Researcher: The target is imidazole glycerol phosphate synthase subunit HisH, from bacteria.
Target sequence: MNRLTVGLVDYGVGNLTSVTHALHDAGFRVRLAGDSTVLDACDVLLLPGVGAFPSAMKKLRDTGLDVYLRNAAKTNRPLLGICLGMQLLAEESFEMGHSKGLGILAGKVIPLRDTPWHIGWNSLKCTMSDSALHSSHGEFFYFNHSFALDGASEHVSAVTHVPGPVTAAVRHGRIAGLQFHPEKSQRAGTSLLRTLIQDIAHA
Starting binder, a nanobody numbered straight along its chain: EVQLVESGGGQVETGGSLRLSCQASGSTSLVRLYAWFRQRPGKEREFVATIYVLTDKTTYGSSVKGRFTISRDNAKSTVYLQMNSLKPEDTAVYYCYAVGFGWDSWGQGTQVTVSS

Computed backbone of the complex, before any changes:
Amino acid sequence: MNRLTVGLVDYGVGNLTSVTHALHDAGFRVRLAGDSTVLDACDVLLLPGVGAFPSAMKKLRDTGLDVYLRNAAKTNRPLLGICLGMQLLAEESFEMGHSKGLGILAGKVIPLRDTPWHIGWNSLKCTMSDSALHSSHGEFFYFNHSFALDGASEHVSAVTHVPGPVTAAVRHGRIAGLQFHPEKSQRAGTSLLRTLIQDIAHA
Amino acid sequence: EVQLVESGGGQVETGGSLRLSCQASGSTSLVRLYAWFRQRPGKEREFVATIYVLTDKTTYGSSVKGRFTISRDNAKSTVYLQMNSLKPEDTAVYYCYAVGFGWDSWGQGTQVTVSS
Repeated sequence: MNRLTVGLVDYGVGNLTSVTHALHDAGFRVRLAGDSTVLDACDVLLLPGVGAFPSAMKKLRDTGLDVYLRNAAKTNRPLLGICLGMQLLAEESFEMGHSKGLGILAGKVIPLRDTPWHIGWNSLKCTMSDSALHSSHGEFFYFNHSFALDGASEHVSAVTHVPGPVTAAVRHGRIAGLQFHPEKSQRAGTSLLRTLIQDIAHA
Repeated sequence: EVQLVESGGGQVETGGSLRLSCQASGSTSLVRLYAWFRQRPGKEREFVATIYVLTDKTTYGSSVKGRFTISRDNAKSTVYLQMNSLKPEDTAVYYCYAVGFGWDSWGQGTQVTVSS
């Protein structure tokens, strides 16, 4: 197979060194850019994120990447969101009040049910029998979040339990999202990134 | 899911105060957050305040911060919005809002009119 290039979207948040390293280990070329010309040349877009939803959305708007990403989704570009990056794909969030998201996926970001924070290693339960995540079922991944995506229903591809079900992954066509940090999940994370990115690129 | 009924709206002069109430009924133990939104004439609904059920932490829209306070009384299943130092631009229909997993609910709204 041809070696894919992942466009790591740089909108001024997060430490992208760990994500870049994980993508290289998964066998991908990586271009870190906030420039549409560079990102247009990439095979798959990856939206990272840590921190607060309202701050991240402001940075996306200030750089014009909010419009860019909505257009990319509309024209069927493969797109993967990680942690906050997955949540930014939603219609809205109630983190620190209320903010509109990118509106690429249905749903809203609301507080966890039974705990104010989910930090640590937890297992995946895949909800789709024919999924790129099949080999990740039962494997452990690193989570660090206090809000979760709700209302993605038919697009939920994996859950974790805290202790009730929490959306851990979503998939709609060439668009995917992970609530956990595959870049911090050792060999299981690298394997998942390789399989999932290949799958959305060729869907 | 829950039903929400707002009350306490009315007419008040600039600089005055009002306290809105929102009575929640139904599956209130399943609510994750309550919020107030408002809709000014000719505008879209805008966020006013949120209270998170698990922690009782509160957040506010920038135009009302320092003047409005959201609070709860669990025993009465009631959410309040204390509105102080009211301005004509606060004139709007105020909506109570509740969110749980897989659902949300809106109240029918209560009118607040702030006269010059």
Every structure and binding effect discussed here is computed by a model; none is an experimental finding. The first variant is Val99Asp, in the binder's third binding loop, CDR3. What does it do?

Modeller: It is predicted to bind far worse, so Val99 stays. In the starting design, Val99 packs against the target's Ile110. With Asp99 the model finds no dependable placement for the binder. A likely reason is that a charged side chain is a poor partner for greasy Ile110.

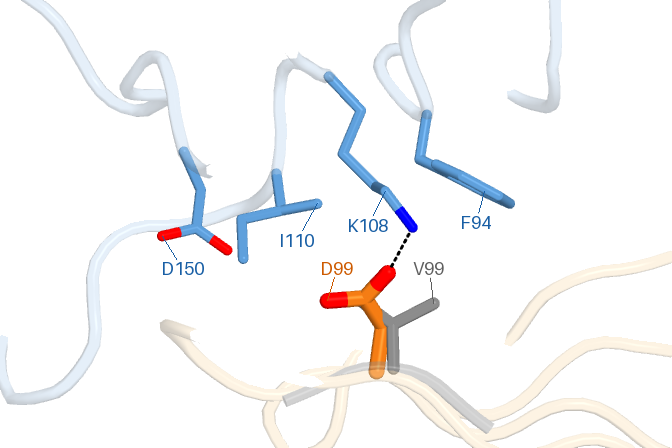
Val99Asp, with the old side chain in gray, the new one in orange and the target's Phe94, Lys108, Ile110 and Asp150 in blue. Each close-up shows one of several predicted models, with close polar atoms joined by dashes; some don't hold up in repeat predictions, and the text doesn't count them.

Researcher: Next is Tyr97Glu, also in CDR3. How does the acid fare there?

Modeller: Predicted binding is greatly reduced, and the mutation is dropped. Tyr97 rests its ring on the target's Phe94. Glu97 has no ring to offer and brings a negative charge, which probably suits Phe94 badly. The predicted complex no longer holds a reliable arrangement.

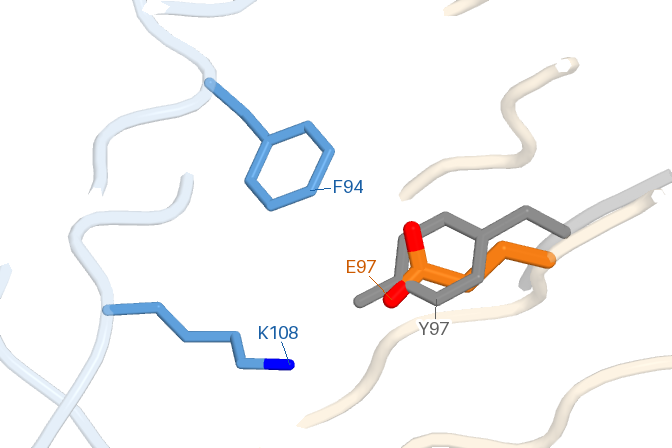
Tyr97Glu beside the target's Phe94 and Lys108.

Researcher: Moving to CDR2, what happens with Tyr52Ser?

Modeller: This variant is predicted to destabilize the complex severely, so Tyr52 remains. The Tyr52 side chain hydrogen-bonds to the backbone of the target's Phe94, Met96 and Gly97, and also packs on Phe94, Pro111 and Phe147. Serine keeps a hydroxyl but is much smaller and has no ring, so it probably cannot replace both roles. Its pose is not trustworthy enough to read contacts from.

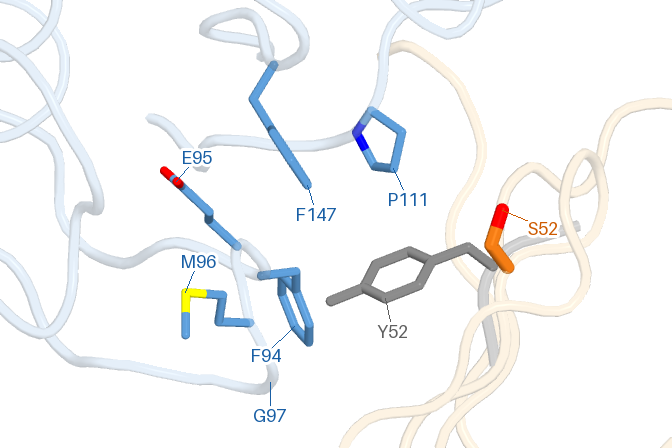
Tyr52Ser laid onto the earlier design's pose, with the target's Phe94, Met96, Gly97, Pro111 and Phe147.

Researcher: Now a double variant, Thr59Leu/Phe101Glu, one mutation in CDR2 and one in CDR3. What is the effect?

Modeller: Predicted binding is essentially unchanged, which is no reason to replace the best design so far. The binder does sit differently, though. Thr59 packs on the target's Met96 and hydrogen-bonds to the backbone of Gly97, whereas Leu59 packs on the target's Arg77. Phe101 packs on Ile110, Leu112, Arg113 and Asp150; Glu101 instead hydrogen-bonds to Ser36. Because the binding site has shifted, this result says little about either position in the original pose.

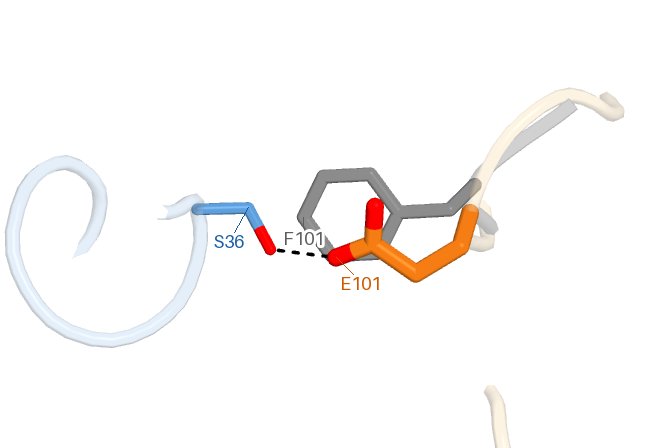
Phe101Glu in the new pose, with the old binder laid onto it and the target's Ser36 shown.

Researcher: Back to position 97 in the original design. Tyr97Trp keeps an aromatic ring. Does that suit Phe94?

Modeller: It is predicted to bind far worse, and Tyr97 is kept. Tryptophan is aromatic too, so a ring alone does not seem to be enough here. Its larger size may be the problem, but with no dependable pose for Trp97, that remains a guess.

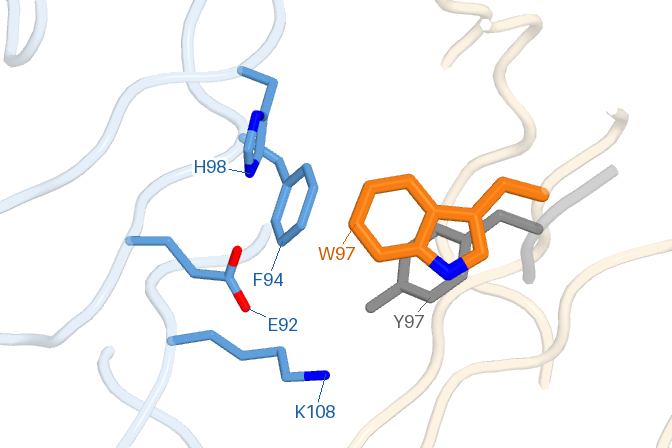
Tyr97Trp near the target's Glu92, Phe94, His98 and Lys108.

Researcher: Thr50Asn/Leu54Trp changes two CDR2 residues. What do they do together?

Modeller: Together they are expected to reduce affinity, though not drastically, and neither is carried forward. Thr50 has only marginal contact with the target's Phe94 and Gly97, while Asn50 gains a hydrogen bond to the Gly97 backbone. Leu54 packs on Thr115 and Pro116; Trp54 covers those and Asp114 as well. The contacts grow while the prediction worsens, so they do not explain the result, nor can the two mutations be separated.

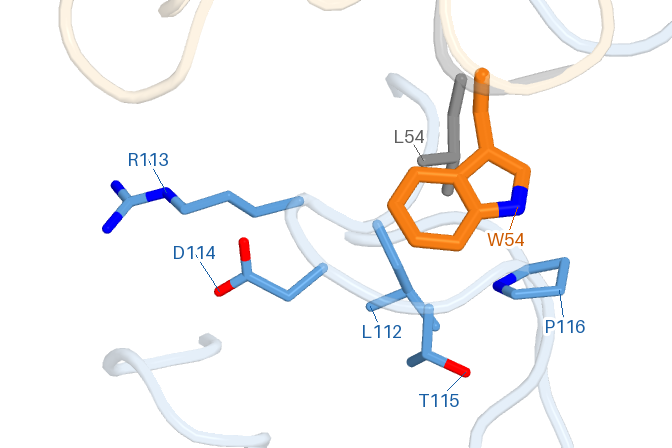
Leu54Trp against the target's Leu112, Arg113, Asp114, Thr115 and Pro116.

Researcher: Tyr52Ile offers a larger, greasy side chain at position 52 than serine did. Is that sufficient?

Modeller: Predicted binding is much reduced, so Tyr52 stays once more. Isoleucine could in principle pack against Phe94, Pro111 and Phe147 of the target, but its side chain cannot form hydrogen bonds to the backbone as tyrosine's does. That loss probably matters. The model settles on no clear pose.

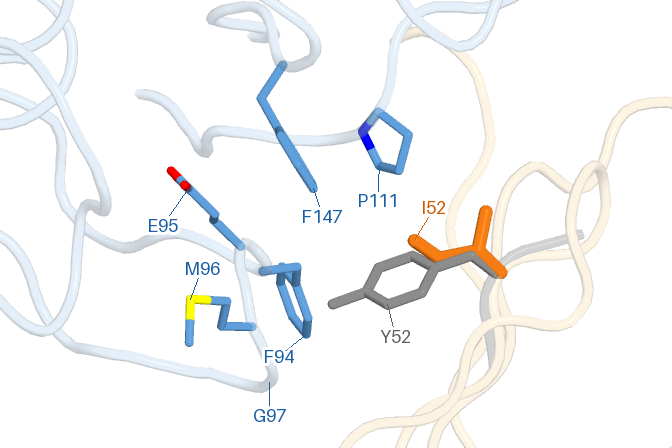
Tyr52Ile laid onto the earlier design's pose, with the target's Phe94, Met96, Gly97, Pro111 and Phe147.

Researcher: Arg32Lys/Tyr97Ser pairs a CDR1 mutation with one in CDR3. How does it compare?

Modeller: This variant is predicted to bind far worse and is set aside. Arg32 packs on the target's Arg113 and hydrogen-bonds to its backbone; Tyr97 packs on Phe94. Serine removes the ring at 97, which probably hurts, but the share due to Lys32 is unknown. Neither new residue has a placement worth interpreting.

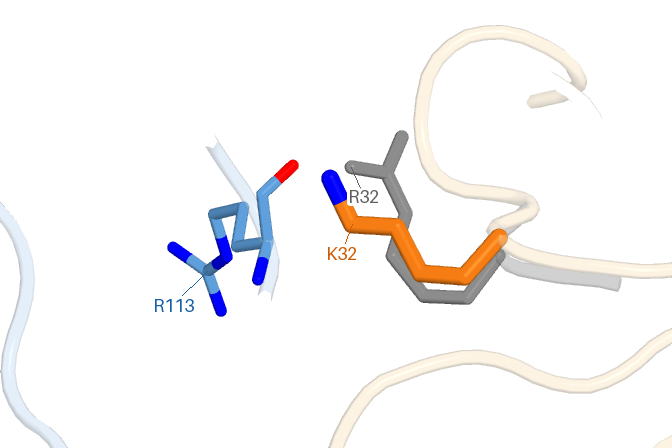
Arg32Lys laid onto the earlier design's pose, with the target's Arg113.

Researcher: And Tyr52Asp, which puts a charge at position 52?

Modeller: It is predicted to destabilize the complex by a wide margin, and the best design so far keeps its tyrosine. Aspartate is small, charged and without a ring, so it likely makes a poor neighbour for the target's Phe94, Pro111 and Phe147. Again, no confident arrangement emerges.

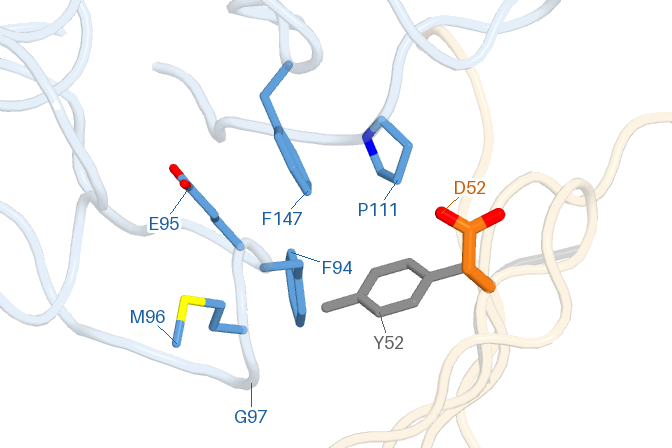
Tyr52Asp near the target's Phe94, Met96, Gly97, Pro111 and Phe147.

Researcher: Val53Thr/Phe101Trp combines a CDR2 mutation with one in CDR3. What is the outcome?

Modeller: Predicted binding is improved, and this variant becomes the best design so far. Position 53 has no steady contact with the target before or after. At 101, tryptophan keeps the packing on Ile110, Arg113 and Asp150, adds Ala148 and Leu149, and hydrogen-bonds to the Pro111 backbone, while contact with Leu112 is lost. The larger aromatic side chain may account for the gain, but the two mutations are not tested apart.

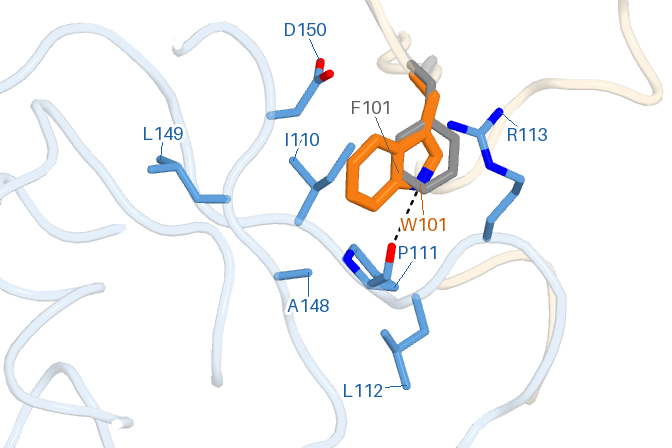
Phe101Trp against the target's Ile110, Pro111, Arg113, Ala148, Leu149 and Asp150.

Researcher: Starting from that design, what does Gly100Leu do, right beside Trp101 in CDR3?

Modeller: It is expected to reduce affinity sharply, so Gly100 is retained. The contacts offer no explanation: both glycine and leucine only graze the target's Ile110 and Asp150. Leucine's added bulk might disturb the loop itself, but nothing in the contacts confirms that.

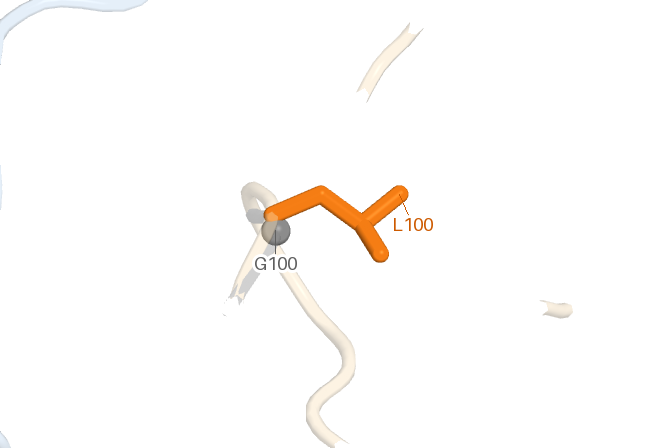
Gly100Leu, with no target residue close enough to be drawn.

Researcher: Leu33Gly/Thr59Ser trims side chains in CDR1 and CDR2. Can the interface spare them?

Modeller: Apparently not both: the variant is predicted to bind far worse and goes no further. Leu33 packs on the target's Phe94 and Pro111, and Thr59 packs on Met96 while hydrogen-bonding to the Gly97 backbone. Glycine removes all of leucine's greasy surface, a plausible cause, though Ser59 may contribute. The variant's own pose is too uncertain to show which contacts survive.

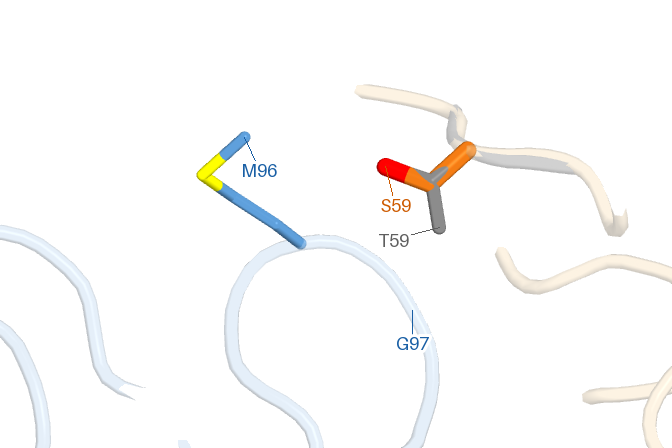
Thr59Ser laid onto the earlier design's pose, with the target's Met96 and Gly97.

Researcher: Tyr52Val/Trp101Lys changes one residue in CDR2 and the new tryptophan in CDR3. What follows?

Modeller: Predicted binding is greatly reduced, and both original side chains stay. Val52 keeps packing on the target's Pro111 but loses Phe147 and the hydrogen bonds to the backbone of Phe94, Met96 and Gly97. Lys101 gives up tryptophan's contacts and hydrogen-bonds to the Pro165 backbone instead. The binder's Arg32 also shifts, from the backbone of Arg113 to packing on Ile110. Losing two aromatic side chains probably costs more than the new contacts return, but the shares cannot be divided.

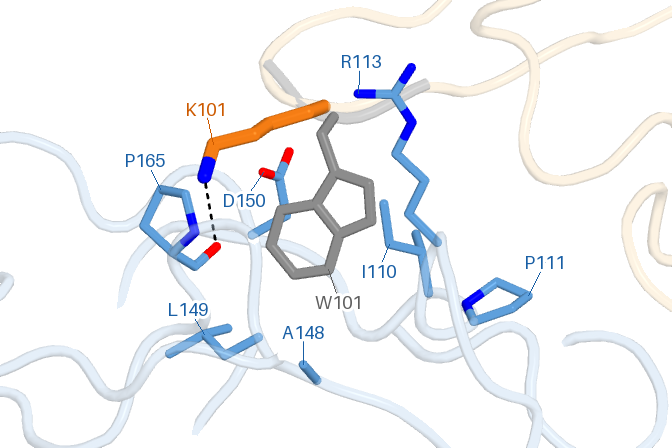
Trp101Lys with the target's Ile110, Pro111, Arg113, Ala148, Leu149, Asp150 and Pro165.

Researcher: What about Leu33Pro/Tyr97Phe, where phenylalanine differs from tyrosine only by the missing hydroxyl?

Modeller: The pair is predicted to destabilize the complex badly and is not adopted. Both original residues pack on the target's Phe94, and Leu33 also on Pro111. Proline is rigid and may distort CDR1, so the failure cannot be pinned on the lost hydroxyl. No dependable pose is available to settle it.

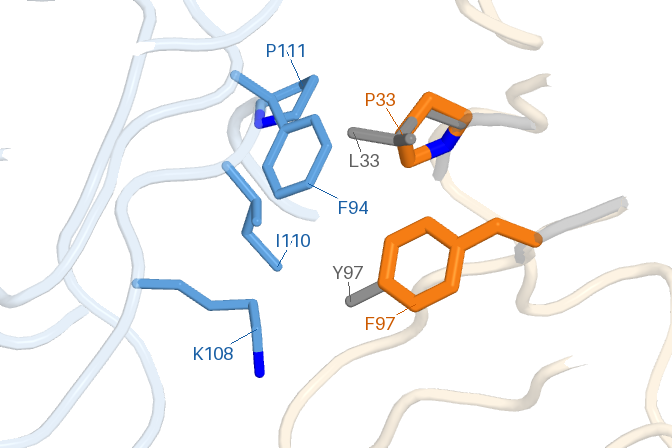
Tyr97Phe and Leu33Pro laid onto the earlier design's pose, with the target's Phe94, Lys108, Ile110 and Pro111.

Researcher: Asp104Ser removes a charge near the end of CDR3. How does that turn out?

Modeller: It is predicted to bind better, and Ser104 joins the best design so far. This is a surprise from the contacts: Asp104 forms a salt bridge with the target's Lys108, which Ser104 only brushes. Arg32 gains a hydrogen bond to the Pro111 backbone, but Tyr52 loses its bond to Gly97 and Trp101 its bond to Pro111. The tally does not explain the gain; it suggests only that the salt bridge is dispensable here.

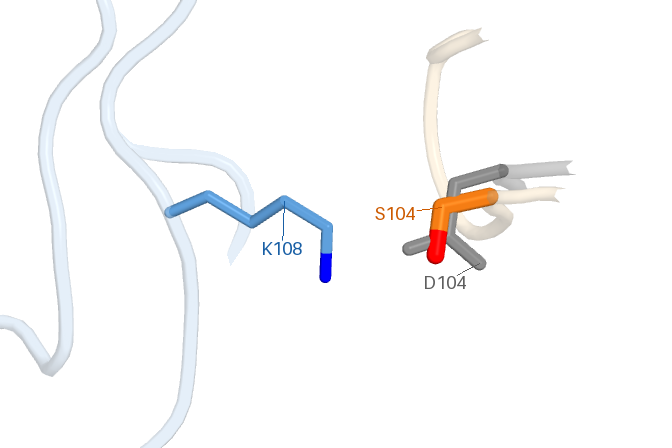
Asp104Ser beside the target's Lys108.

Researcher: On that background, what does Leu30Trp/Trp103Asn do, in CDR1 and CDR3?

Modeller: The two together are predicted to bind worse, so neither is kept. Leu30 lightly touches the target's Arg113, and Trp30 has no steady contact at all. Position 103 just reaches Asp150 with either residue. Arg32 also loses its hydrogen bond to the Pro111 backbone, which may contribute, but the mutations cannot be judged separately.

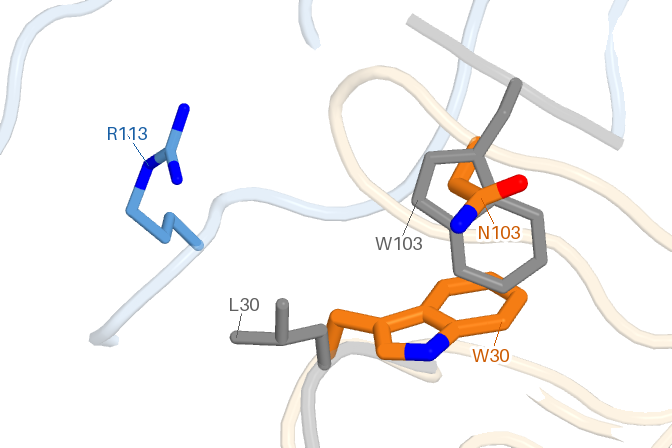
Trp103Asn and Leu30Trp, with the target's Arg113.

Researcher: And Leu33Thr/Tyr52Leu, in CDR1 and CDR2?

Modeller: Predicted binding is far worse, and the best design so far stands. Leu33 packs on the target's Phe94 and Pro111. Tyr52 hydrogen-bonds to the backbone of Phe94 and Met96 and packs on Pro111 and Phe147. Thr33 is more polar, and Leu52 cannot make side-chain hydrogen bonds; either could be harmful. The model gives no firm placement for the pair.

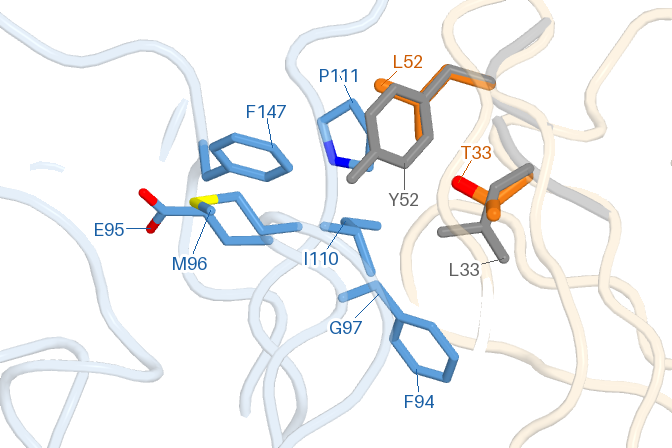
Tyr52Leu and Leu33Thr laid onto the earlier design's pose, with the target's Phe94, Met96, Gly97, Pro111 and Phe147.

Researcher: Which design is the overall best?

Modeller: The one carrying Val53Thr/Phe101Trp/Asp104Ser, predicted to bind far better than the starting design.
Final binder sequence: EVQLVESGGGQVETGGSLRLSCQASGSTSLVRLYAWFRQRPGKEREFVATIYTLTDKTTYGSSVKGRFTISRDNAKSTVYLQMNSLKPEDTAVYYCYAVGWGWSSWGQGTQVTVSS

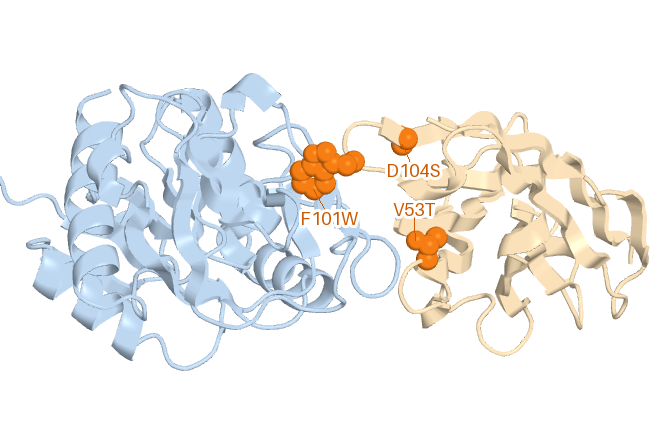
The whole final complex, with the target in pale blue, the binder in pale orange and the side chains that differ from the start as orange spheres.

Researcher: So what does this target want from a binder?

Modeller: The predictions favor a mostly greasy and aromatic surface, with a few hydrogen bonds to the target's backbone. Tyrosine at 52 is the clearest need: it combines a ring with hydrogen bonding, and serine, isoleucine and aspartate each fail there alone. Tyrosine at 97 also looks demanding, since neither glutamate nor tryptophan replaces it; phenylalanine was tried only alongside Leu33Pro, so its case is open.

At 99, a small greasy residue such as valine suits Ile110, and aspartate should be avoided. At 101, a large aromatic residue is favored, with tryptophan ahead of phenylalanine only in company with Val53Thr. Gly100 is best left alone, for reasons the contacts do not reveal. Leucine at 33 seems worth keeping, although each of its replacements came with a second mutation. Finally, a salt bridge to Lys108 is not essential: serine at 104 is predicted to do better than aspartate.